Target, the large ribosomal subunit protein bL21 from Bacteroidota: MYVIVEIAGFQYKVYQDRFVYIPRLKQKEGENVTFNRVLLLERSGDVTIGTPFIKKIQVIGKVLSHIKSDKIIVFKKKRRKGYQIKQGHRQKLTKLKIISINME
Starting binder, a nanobody: QVQLQESGGGLVQAGGSLRLSCAASGRTSSIYLMGWFRQAPGKEREFVAAVLVENDRTYNADSVKGRFTISRDNAKNTVSLQMNSLKPEDTAVYYCAALLLHNGPGGKPYYWGQGTQVTVSS

Folding the sequences together gives this model.
Amino acid sequence: MYVIVEIAGFQYKVYQDRFVYIPRLKQKEGENVTFNRVLLLERSGDVTIGTPFIKKIQVIGKVLSHIKSDKIIVFKKKRRKGYQIKQGHRQKLTKLKIISINME
Amino acid sequence: QVQLQESGGGLVQAGGSLRLSCAASGRTSSIYLMGWFRQAPGKEREFVAAVLVENDRTYNADSVKGRFTISRDNAKNTVSLQMNSLKPEDTAVYYCAALLLHNGPGGKPYYWGQGTQVTVSS
Repeated sequence: MYVIVEIAGFQYKVYQDRFVYIPRLKQKEGENVTFNRVLLLERSGDVTIGTPFIKKIQVIGKVLSHIKSDKIIVFKKKRRKGYQIKQGHRQKLTKLKIISINME
Repeated sequence: QVQLQESGGGLVQAGGSLRLSCAASGRTSSIYLMGWFRQAPGKEREFVAAVLVENDRTYNADSVKGRFTISRDNAKNTVSLQMNSLKPEDTAVYYCAALLLHNGPGGKPYYWGQGTQVTVSS
């Protein structure tokens, strides 16, 4: 059983007791967060599809940590006049554990 | 982004058949599901049929099981809906839809075609 849930404008395929990395949330480590923008439920080979959202399903996640991605981009064109350097950016992320997928 | 182009709608007598087609273009690698929804005047948009891209499993709404068949052409990112034994209650605008994973901020969970009218006369 899994669901596809919209979190911060992105669609995530999630399973209970697994984790995902999402854009950083404001909640602190250890806090639970509820998500109700569920687009699809897969259950024992059967699929329920929302238009766009399935009513009365919620995903409860627990914030495990807040981290930055490891992506570092150092961008150099040439060592001359008009030379430009761009520094990398590390995306702020939250590691979220999926505690439960509740069907009311 | 993703663009969806539908074709195949029209007017048909009850008991007749139509075949709808939908081609996806653009950033199609993130498509998780393609399918068909319909909306009759004054009603909510409802699910008709879908196929999962990863394994080609298909799903039909109960109201169309045994009458409608969805299929996908991997090579073209195209889905088709074969509609047999059409009834007047199948009259609706039929929309192709694509559900994308990881479609970023400002993206929509579904991308929709323009819709194609299917009219089933009694």

Residues are numbered sequentially along each chain as shown, not by an antibody scheme. The binding effects described here were calculated; nobody has measured them, and the structures are computed models too.

The site on bL21 is a patch of strands and the loops beside them. The strands offer greasy side chains (Ile4, Leu39, Leu40, Val47, Ile49) interspersed with polar or charged ones (Gln11, Lys13, Glu42, Asp46). The loops contribute Gly45, Gly50, Thr51, Pro52 and Phe53. In the starting model, the nanobody's CDR3 covers much of this patch: its Leu99 lies on the target's Leu39 and Leu40, its Leu101 on Ile4 and Gln11, and the backbones of His102 and Asn103 hydrogen-bond to Gln11. From CDR1, Tyr32 sits against the target's Tyr2 and Ile4. From CDR2, Tyr59 covers Gly45, Asp46 and Val47, while Glu54 forms a salt bridge with Lys13. The framework residues Phe37 and Phe47 reach Ile49.

Each candidate below carried one substitution and was compared with the current lead, which at first was the starting nanobody.

## Tyrosine 110 to arginine

This substitution, near the end of CDR3, is predicted to boost binding, and the candidate became the current lead. Tyr110 had packed on the target's Leu39, Ile49 and Pro52, with a side-chain hydrogen bond to the backbone of Gly50. Arg110 gave up Leu39 and Ile49, but it kept Pro52 and hydrogen-bonded to the backbones of both Gly50 and Pro52. Nearby, the binder's Phe47 gained Val47 and its Tyr59 gained Glu42. A long, flexible side chain may simply suit this loop better than a rigid ring.

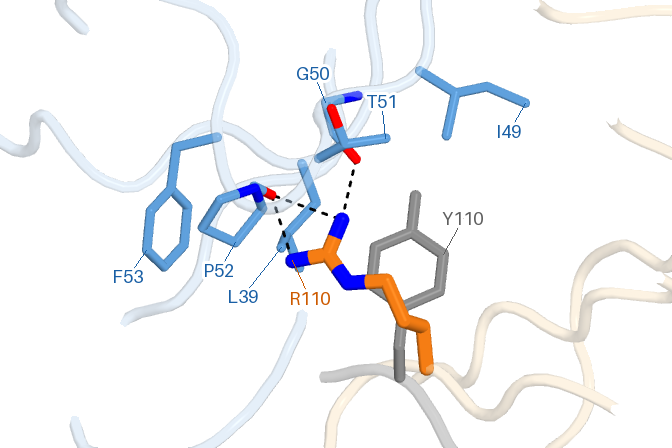
Tyrosine 110 to arginine, with the old side chain in gray, the new one in orange and the target's Leu39, Ile49, Gly50, Thr51, Pro52 and Phe53 in blue. The close-ups each come from a single predicted structure, whose polar contacts are dashed; the discussion ignores those that don't recur across predictions.

## Leucine 100 to isoleucine

With isoleucine at this CDR3 position, the candidate ranked worse, and the lead with Arg110 stayed in place. Neither side chain did more than graze the target's Gln11. The difference appeared two residues along, where His102 lost its backbone-to-backbone hydrogen bond with Gln11 and its side-chain hydrogen bond to the Gln11 backbone. Isoleucine is branched close to the backbone, which may have disturbed the loop.

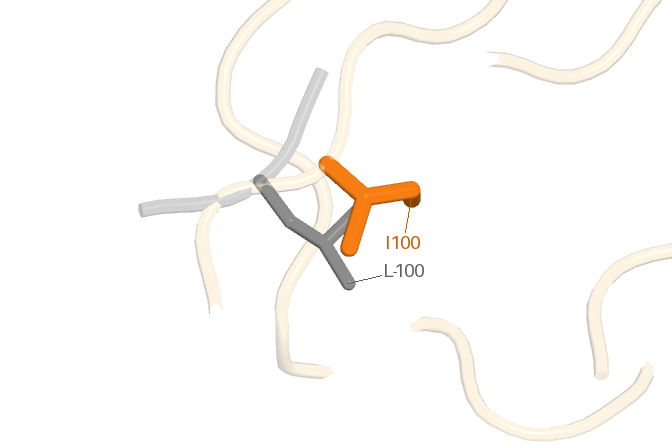
Leucine 100 to isoleucine, where no target residue lies close enough to be drawn.

## Leucine 101 to methionine

This candidate is expected to be a weaker binder than the current lead, which was kept. Leu101 had rested on the target's Ile4 and Gln11; Met101 held Gln11 but lost Ile4. Binder Tyr32 also lost its packing on Tyr2, and His102 again lost both of those hydrogen bonds to Gln11. Both side chains are hydrophobic, so polarity is an unlikely cause; the loss of neighboring contacts fits the result better.

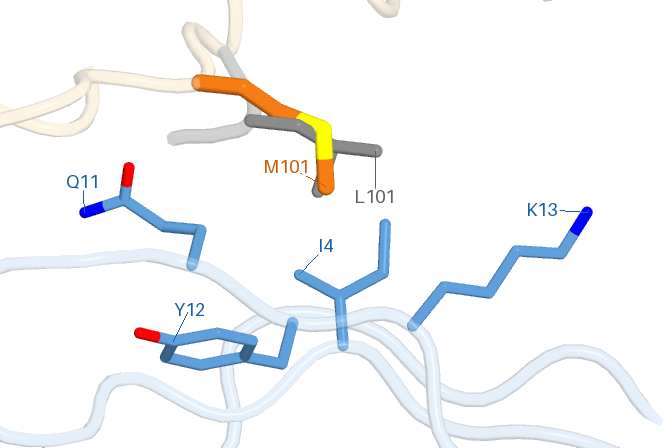
Leucine 101 to methionine, shown with the target's Ile4, Gln11, Tyr12 and Lys13.

## Leucine 100 to methionine

Methionine at position 100 is predicted to boost binding, and this candidate, which also carried Arg110, became the current lead. The new side chain still only grazed the target's Gln11. What changed was its neighbor, Leu101, which now packed on Tyr12 and Lys13 as well. The benefit therefore looks indirect, and the contacts of residue 100 itself do not explain it.

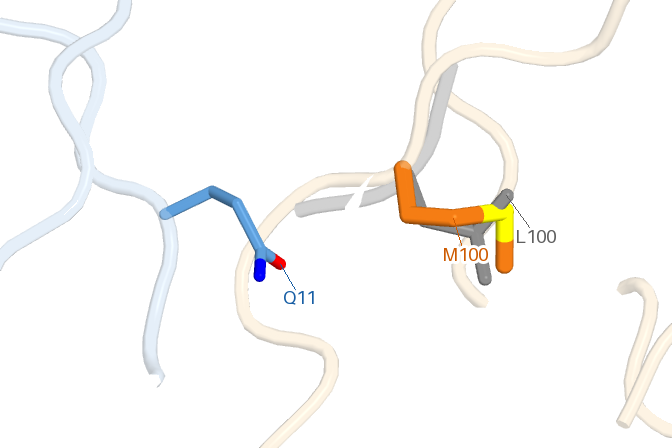
Leucine 100 to methionine, shown with the target's Gln11.

## Tyrosine 59 to leucine

Here, in CDR2, the substitution is predicted to diminish binding by a wide margin, so the lead was unchanged. Tyr59 had covered the target's Glu42, Gly45, Asp46 and Val47. Leu59 kept only Val47 from that set and added Ile49. The binder's Phe37 let go of Ile49, its Phe47 let go of Val47, and the salt bridge between its Arg57 and the target's Glu42 was lost. A new contact between Tyr32 and Leu40 did not make up for this. Leucine is probably too small, and has no polar group, for a surface that mixes glycine, acidic and greasy residues.

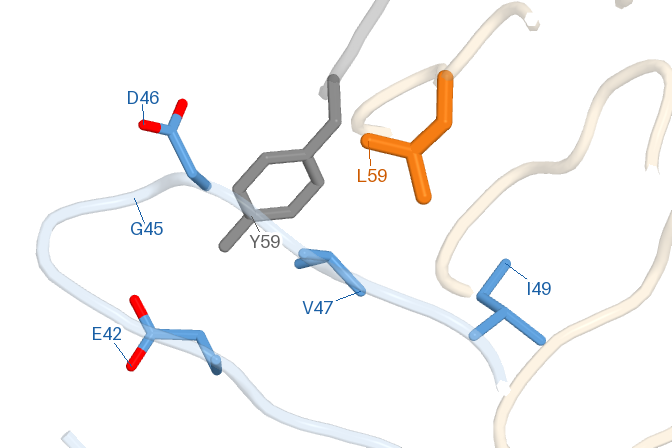
Tyrosine 59 to leucine, shown with the target's Glu42, Gly45, Asp46, Val47 and Ile49.

## Arginine 110 to glycine

Without a side chain at position 110, the candidate ranked far worse and was dropped. Arg110 had packed on the target's Pro52 and hydrogen-bonded to the backbones of Gly50 and Pro52; Gly110 made no lasting contact at all. Three contacts also went elsewhere: Phe47 with Val47, Tyr59 with Glu42, and Leu101 with Lys13. The likely reason is plain: glycine has nothing to fill the space beside Pro52.

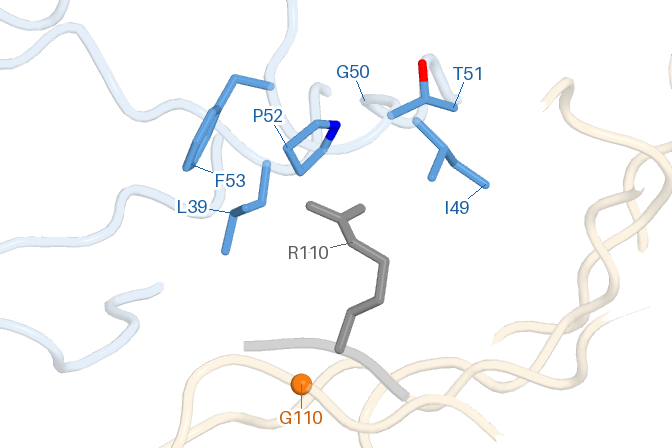
Arginine 110 to glycine, shown with the target's Leu39, Ile49, Gly50, Thr51, Pro52 and Phe53.

## Tyrosine 32 to histidine

This CDR1 candidate ranked worse than the current lead, which stayed. On paper His32 copied Tyr32 well, keeping both the hydrogen bond to the target's Tyr2 and the packing on Tyr2 and Ile4. Tyr59 even gained a hydrogen bond to Glu42, although the His102 backbone lost its own to Gln11. Histidine's smaller, more polar ring may be a poorer partner for Ile4, but the contacts only partly account for the drop.

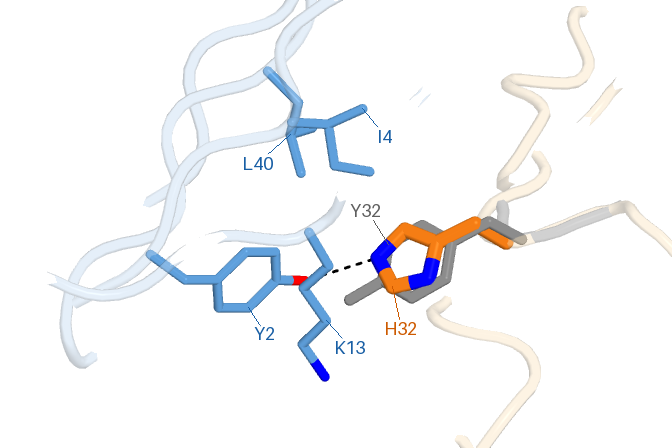
Tyrosine 32 to histidine, shown with the target's Tyr2, Ile4, Lys13 and Leu40.

## Asparagine 103 to tyrosine

Putting tyrosine here, in CDR3, is predicted to diminish binding strongly, and the lead was retained. The backbone of Asn103 had hydrogen-bonded to the target's Gln11. With Tyr103 that bond was gone, replaced by light touches on Gly9, Phe10 and Gln11. Leu101 also lost Lys13, and His102 lost Tyr12. The lost bond belonged to the backbone, so the bulk of the new side chain probably pushed the loop out of place.

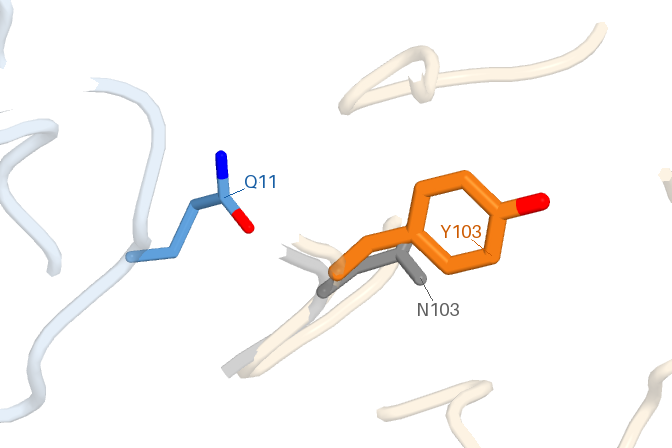
Asparagine 103 to tyrosine, shown with the target's Gln11.

## Arginine 110 to tryptophan

Tryptophan at position 110 gave a candidate expected to be a weaker binder, and Arg110 stayed in the lead. Trp110 packed on the target's Ile49, but it lost Pro52 and both hydrogen bonds to the loop backbone. Leu33 lost Ile49, and the backbone of His102 lost its bond to Gln11. A large, rigid ring seems to fit this loop less well than a slender chain.

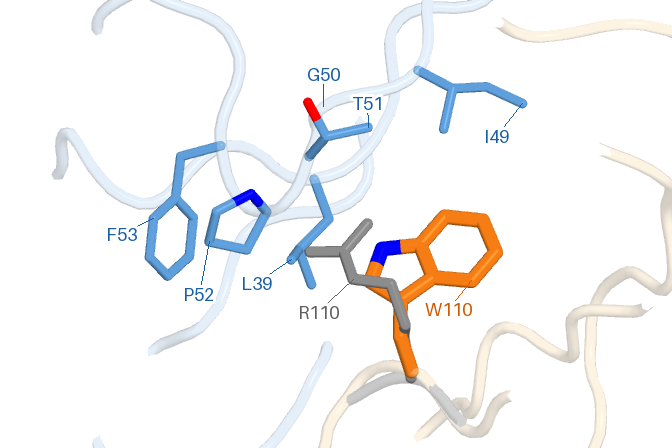
Arginine 110 to tryptophan, shown with the target's Leu39, Ile49, Gly50, Thr51, Pro52 and Phe53.

## Arginine 110 to methionine

The methionine candidate ranked better and became the current lead, now with methionine at both 100 and 110. Met110 kept the packing on the target's Pro52 while giving up arginine's hydrogen bonds to Gly50 and Pro52. Elsewhere, Leu99 gained Ile4 and Pro109 gained Glu6. Methionine is flexible like arginine but uncharged and greasier, which may suit a proline surface better than the hydrogen bonds did.

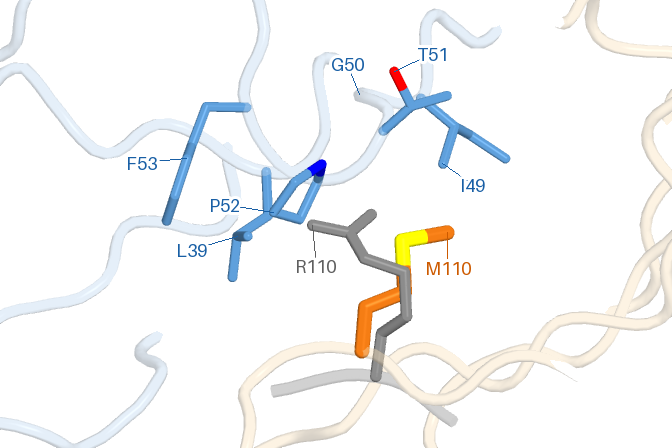
Arginine 110 to methionine, shown with the target's Leu39, Ile49, Gly50, Thr51, Pro52 and Phe53.

## Tyrosine 32 to phenylalanine

This substitution is predicted to leave binding about where it was, so the lead did not change. Phe32 lost the hydrogen bond to the target's Tyr2 and kept the packing on Tyr2 and Ile4. That suggests the hydroxyl group adds little here and the aromatic ring does most of the work.

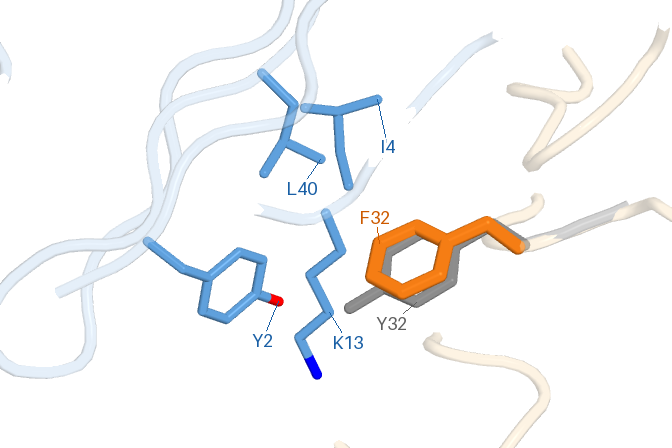
Tyrosine 32 to phenylalanine, shown with the target's Tyr2, Ile4, Lys13 and Leu40.

## Leucine 101 to isoleucine

The candidate ranked level with the current lead and was not carried forward. Leu101 had packed on the target's Ile4, Tyr12 and Lys13, whereas Ile101 made only light contact with Ile4, Gln11 and Lys13. Such a thinning might have been expected to cost something, and the contacts do not show why it didn't. The similar size and greasiness of the two side chains may be part of the answer.

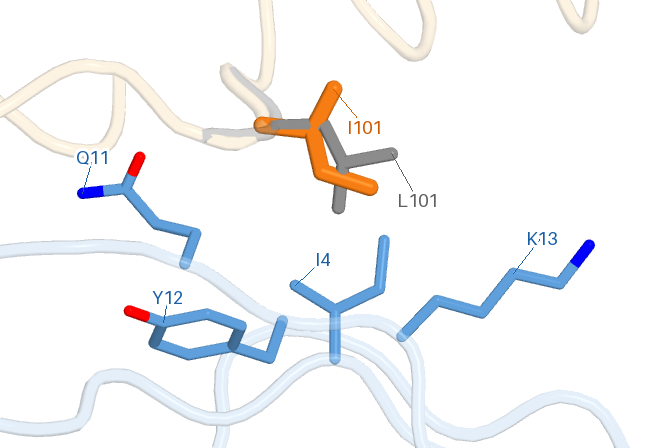
Leucine 101 to isoleucine, shown with the target's Ile4, Gln11, Tyr12 and Lys13.

## Tyrosine 32 to asparagine

With asparagine at position 32, the candidate is expected to be a much weaker binder, and Tyr32 was kept. The hydrogen bond to the target's Tyr2 and the packing on Tyr2 both disappeared, leaving a faint touch on Ile4. Asparagine is small and polar, with no ring to lay against this greasy spot.

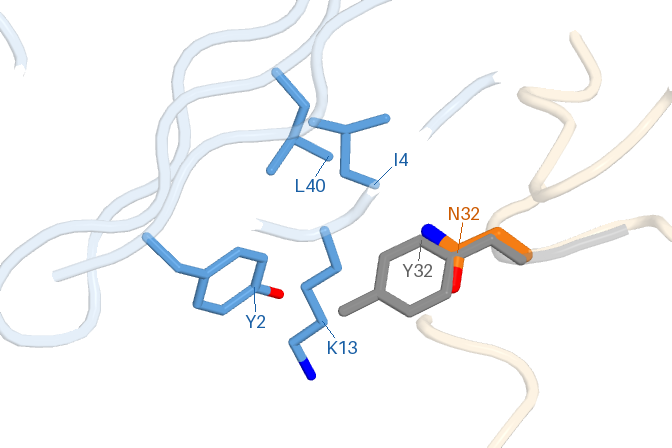
Tyrosine 32 to asparagine, shown with the target's Tyr2, Ile4, Lys13 and Leu40.

## Leucine 52 to isoleucine

This CDR2 substitution made no real difference to the predicted ranking, and the lead stood. Before and after, residue 52 made only slight contact with the target's Tyr2. Exchanging one greasy side chain for another of the same size at the margin of the interface would be expected to matter little.

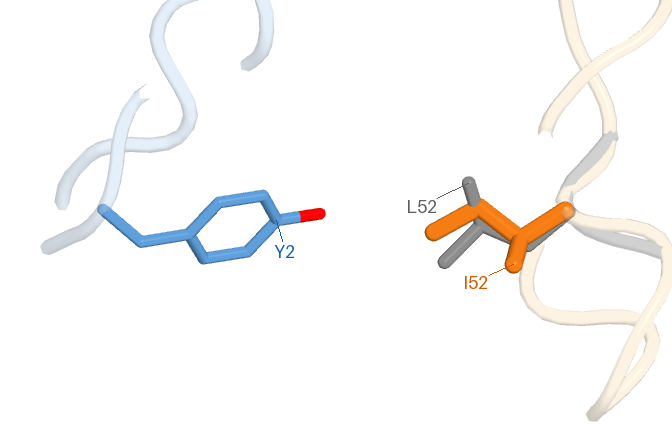
Leucine 52 to isoleucine, shown with the target's Tyr2.

## Leucine 99 to threonine

Threonine at this CDR3 position left the candidate roughly equal to the current lead, which was retained. Leu99 had packed on the target's Ile4, Leu39 and Leu40; the smaller, more polar Thr99 only brushed Leu39 and Ile49. Other binder residues picked up contacts: Tyr32 with Leu40, Pro109 with Phe53, and Met110 with Thr51. Those gains may have offset the loss.

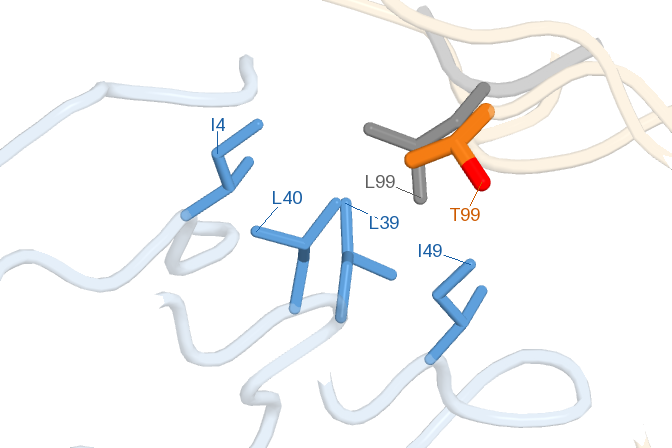
Leucine 99 to threonine, shown with the target's Ile4, Leu39, Leu40 and Ile49.

## Tyrosine 32 to isoleucine

The isoleucine candidate ranked far worse, leaving the lead as it was. Ile32 still packed on the target's Ile4 but lost both the packing and the hydrogen bond to Tyr2. Leu99 also lost Ile4, Leu101 lost Lys13, and Pro109 lost Glu6. Phenylalanine had done without the same hydrogen bond at no clear cost, so the missing aromatic ring is the likelier problem.

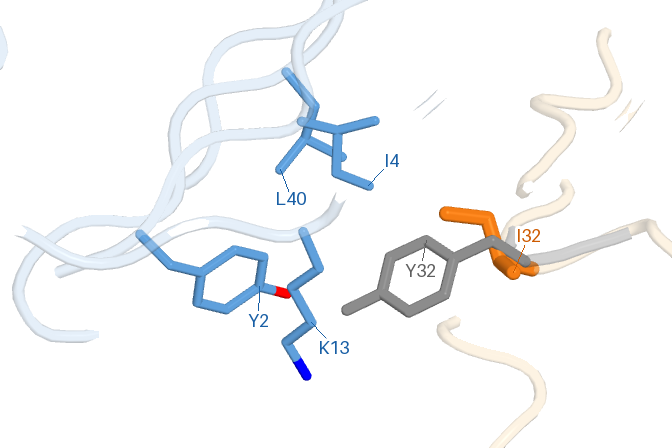
Tyrosine 32 to isoleucine, shown with the target's Tyr2, Ile4, Lys13 and Leu40.

## The best design

The best design overall was the lead set by arginine 110 to methionine. It differs from the starting nanobody by methionine at positions 100 and 110, and it is predicted to bind far better than that starting point.

Final binder: QVQLQESGGGLVQAGGSLRLSCAASGRTSSIYLMGWFRQAPGKEREFVAAVLVENDRTYNADSVKGRFTISRDNAKNTVSLQMNSLKPEDTAVYYCAALMLHNGPGGKPMYWGQGTQVTVSS

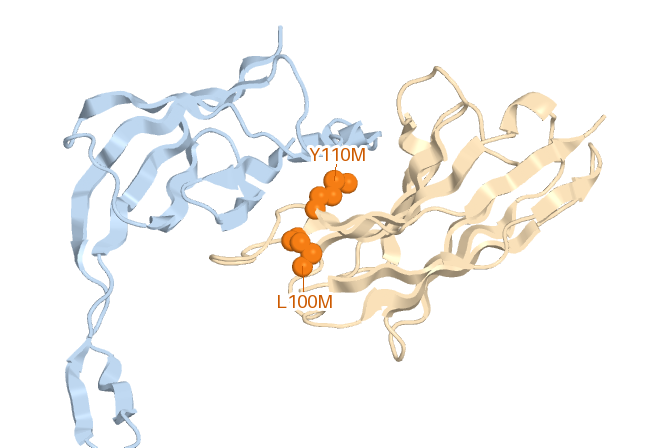
The whole final complex, with the target in pale blue, the binder in pale orange and the side chains that differ from the start as orange spheres.

## What this target wants from a binder

The predictions favor an aromatic residue at binder position 32, set against the target's Tyr2 and Ile4. Tyrosine and phenylalanine did about equally well, histidine was worse, and asparagine and isoleucine were much worse. At position 59 they favor tyrosine over leucine, the only alternative tried, for covering Glu42, Gly45, Asp46 and Val47.

At position 110, beside Pro52, they favor a long, flexible side chain: methionine over arginine, and arginine over tyrosine. Tryptophan also trailed arginine, and glycine was the one to avoid most. Hydrogen bonds to the loop backbone seem helpful there but not essential.

The stretch of CDR3 facing Gln11 appears sensitive to shape. Position 103 should keep its small asparagine rather than take on tyrosine's bulk. Position 100 favored methionine over leucine and leucine over isoleucine, though it hardly touches the target, so the reason remains uncertain. At 101, leucine and isoleucine were equivalent while methionine was worse, albeit in an earlier lead. Positions 52 and 99 tolerated the single change tried at each.

The salt bridge from Glu54 to Lys13, and the packing of Leu33, Phe37 and Phe47 around Ile49, persist in the final model. None of those residues was varied, so their importance is a reasonable guess rather than a tested lesson.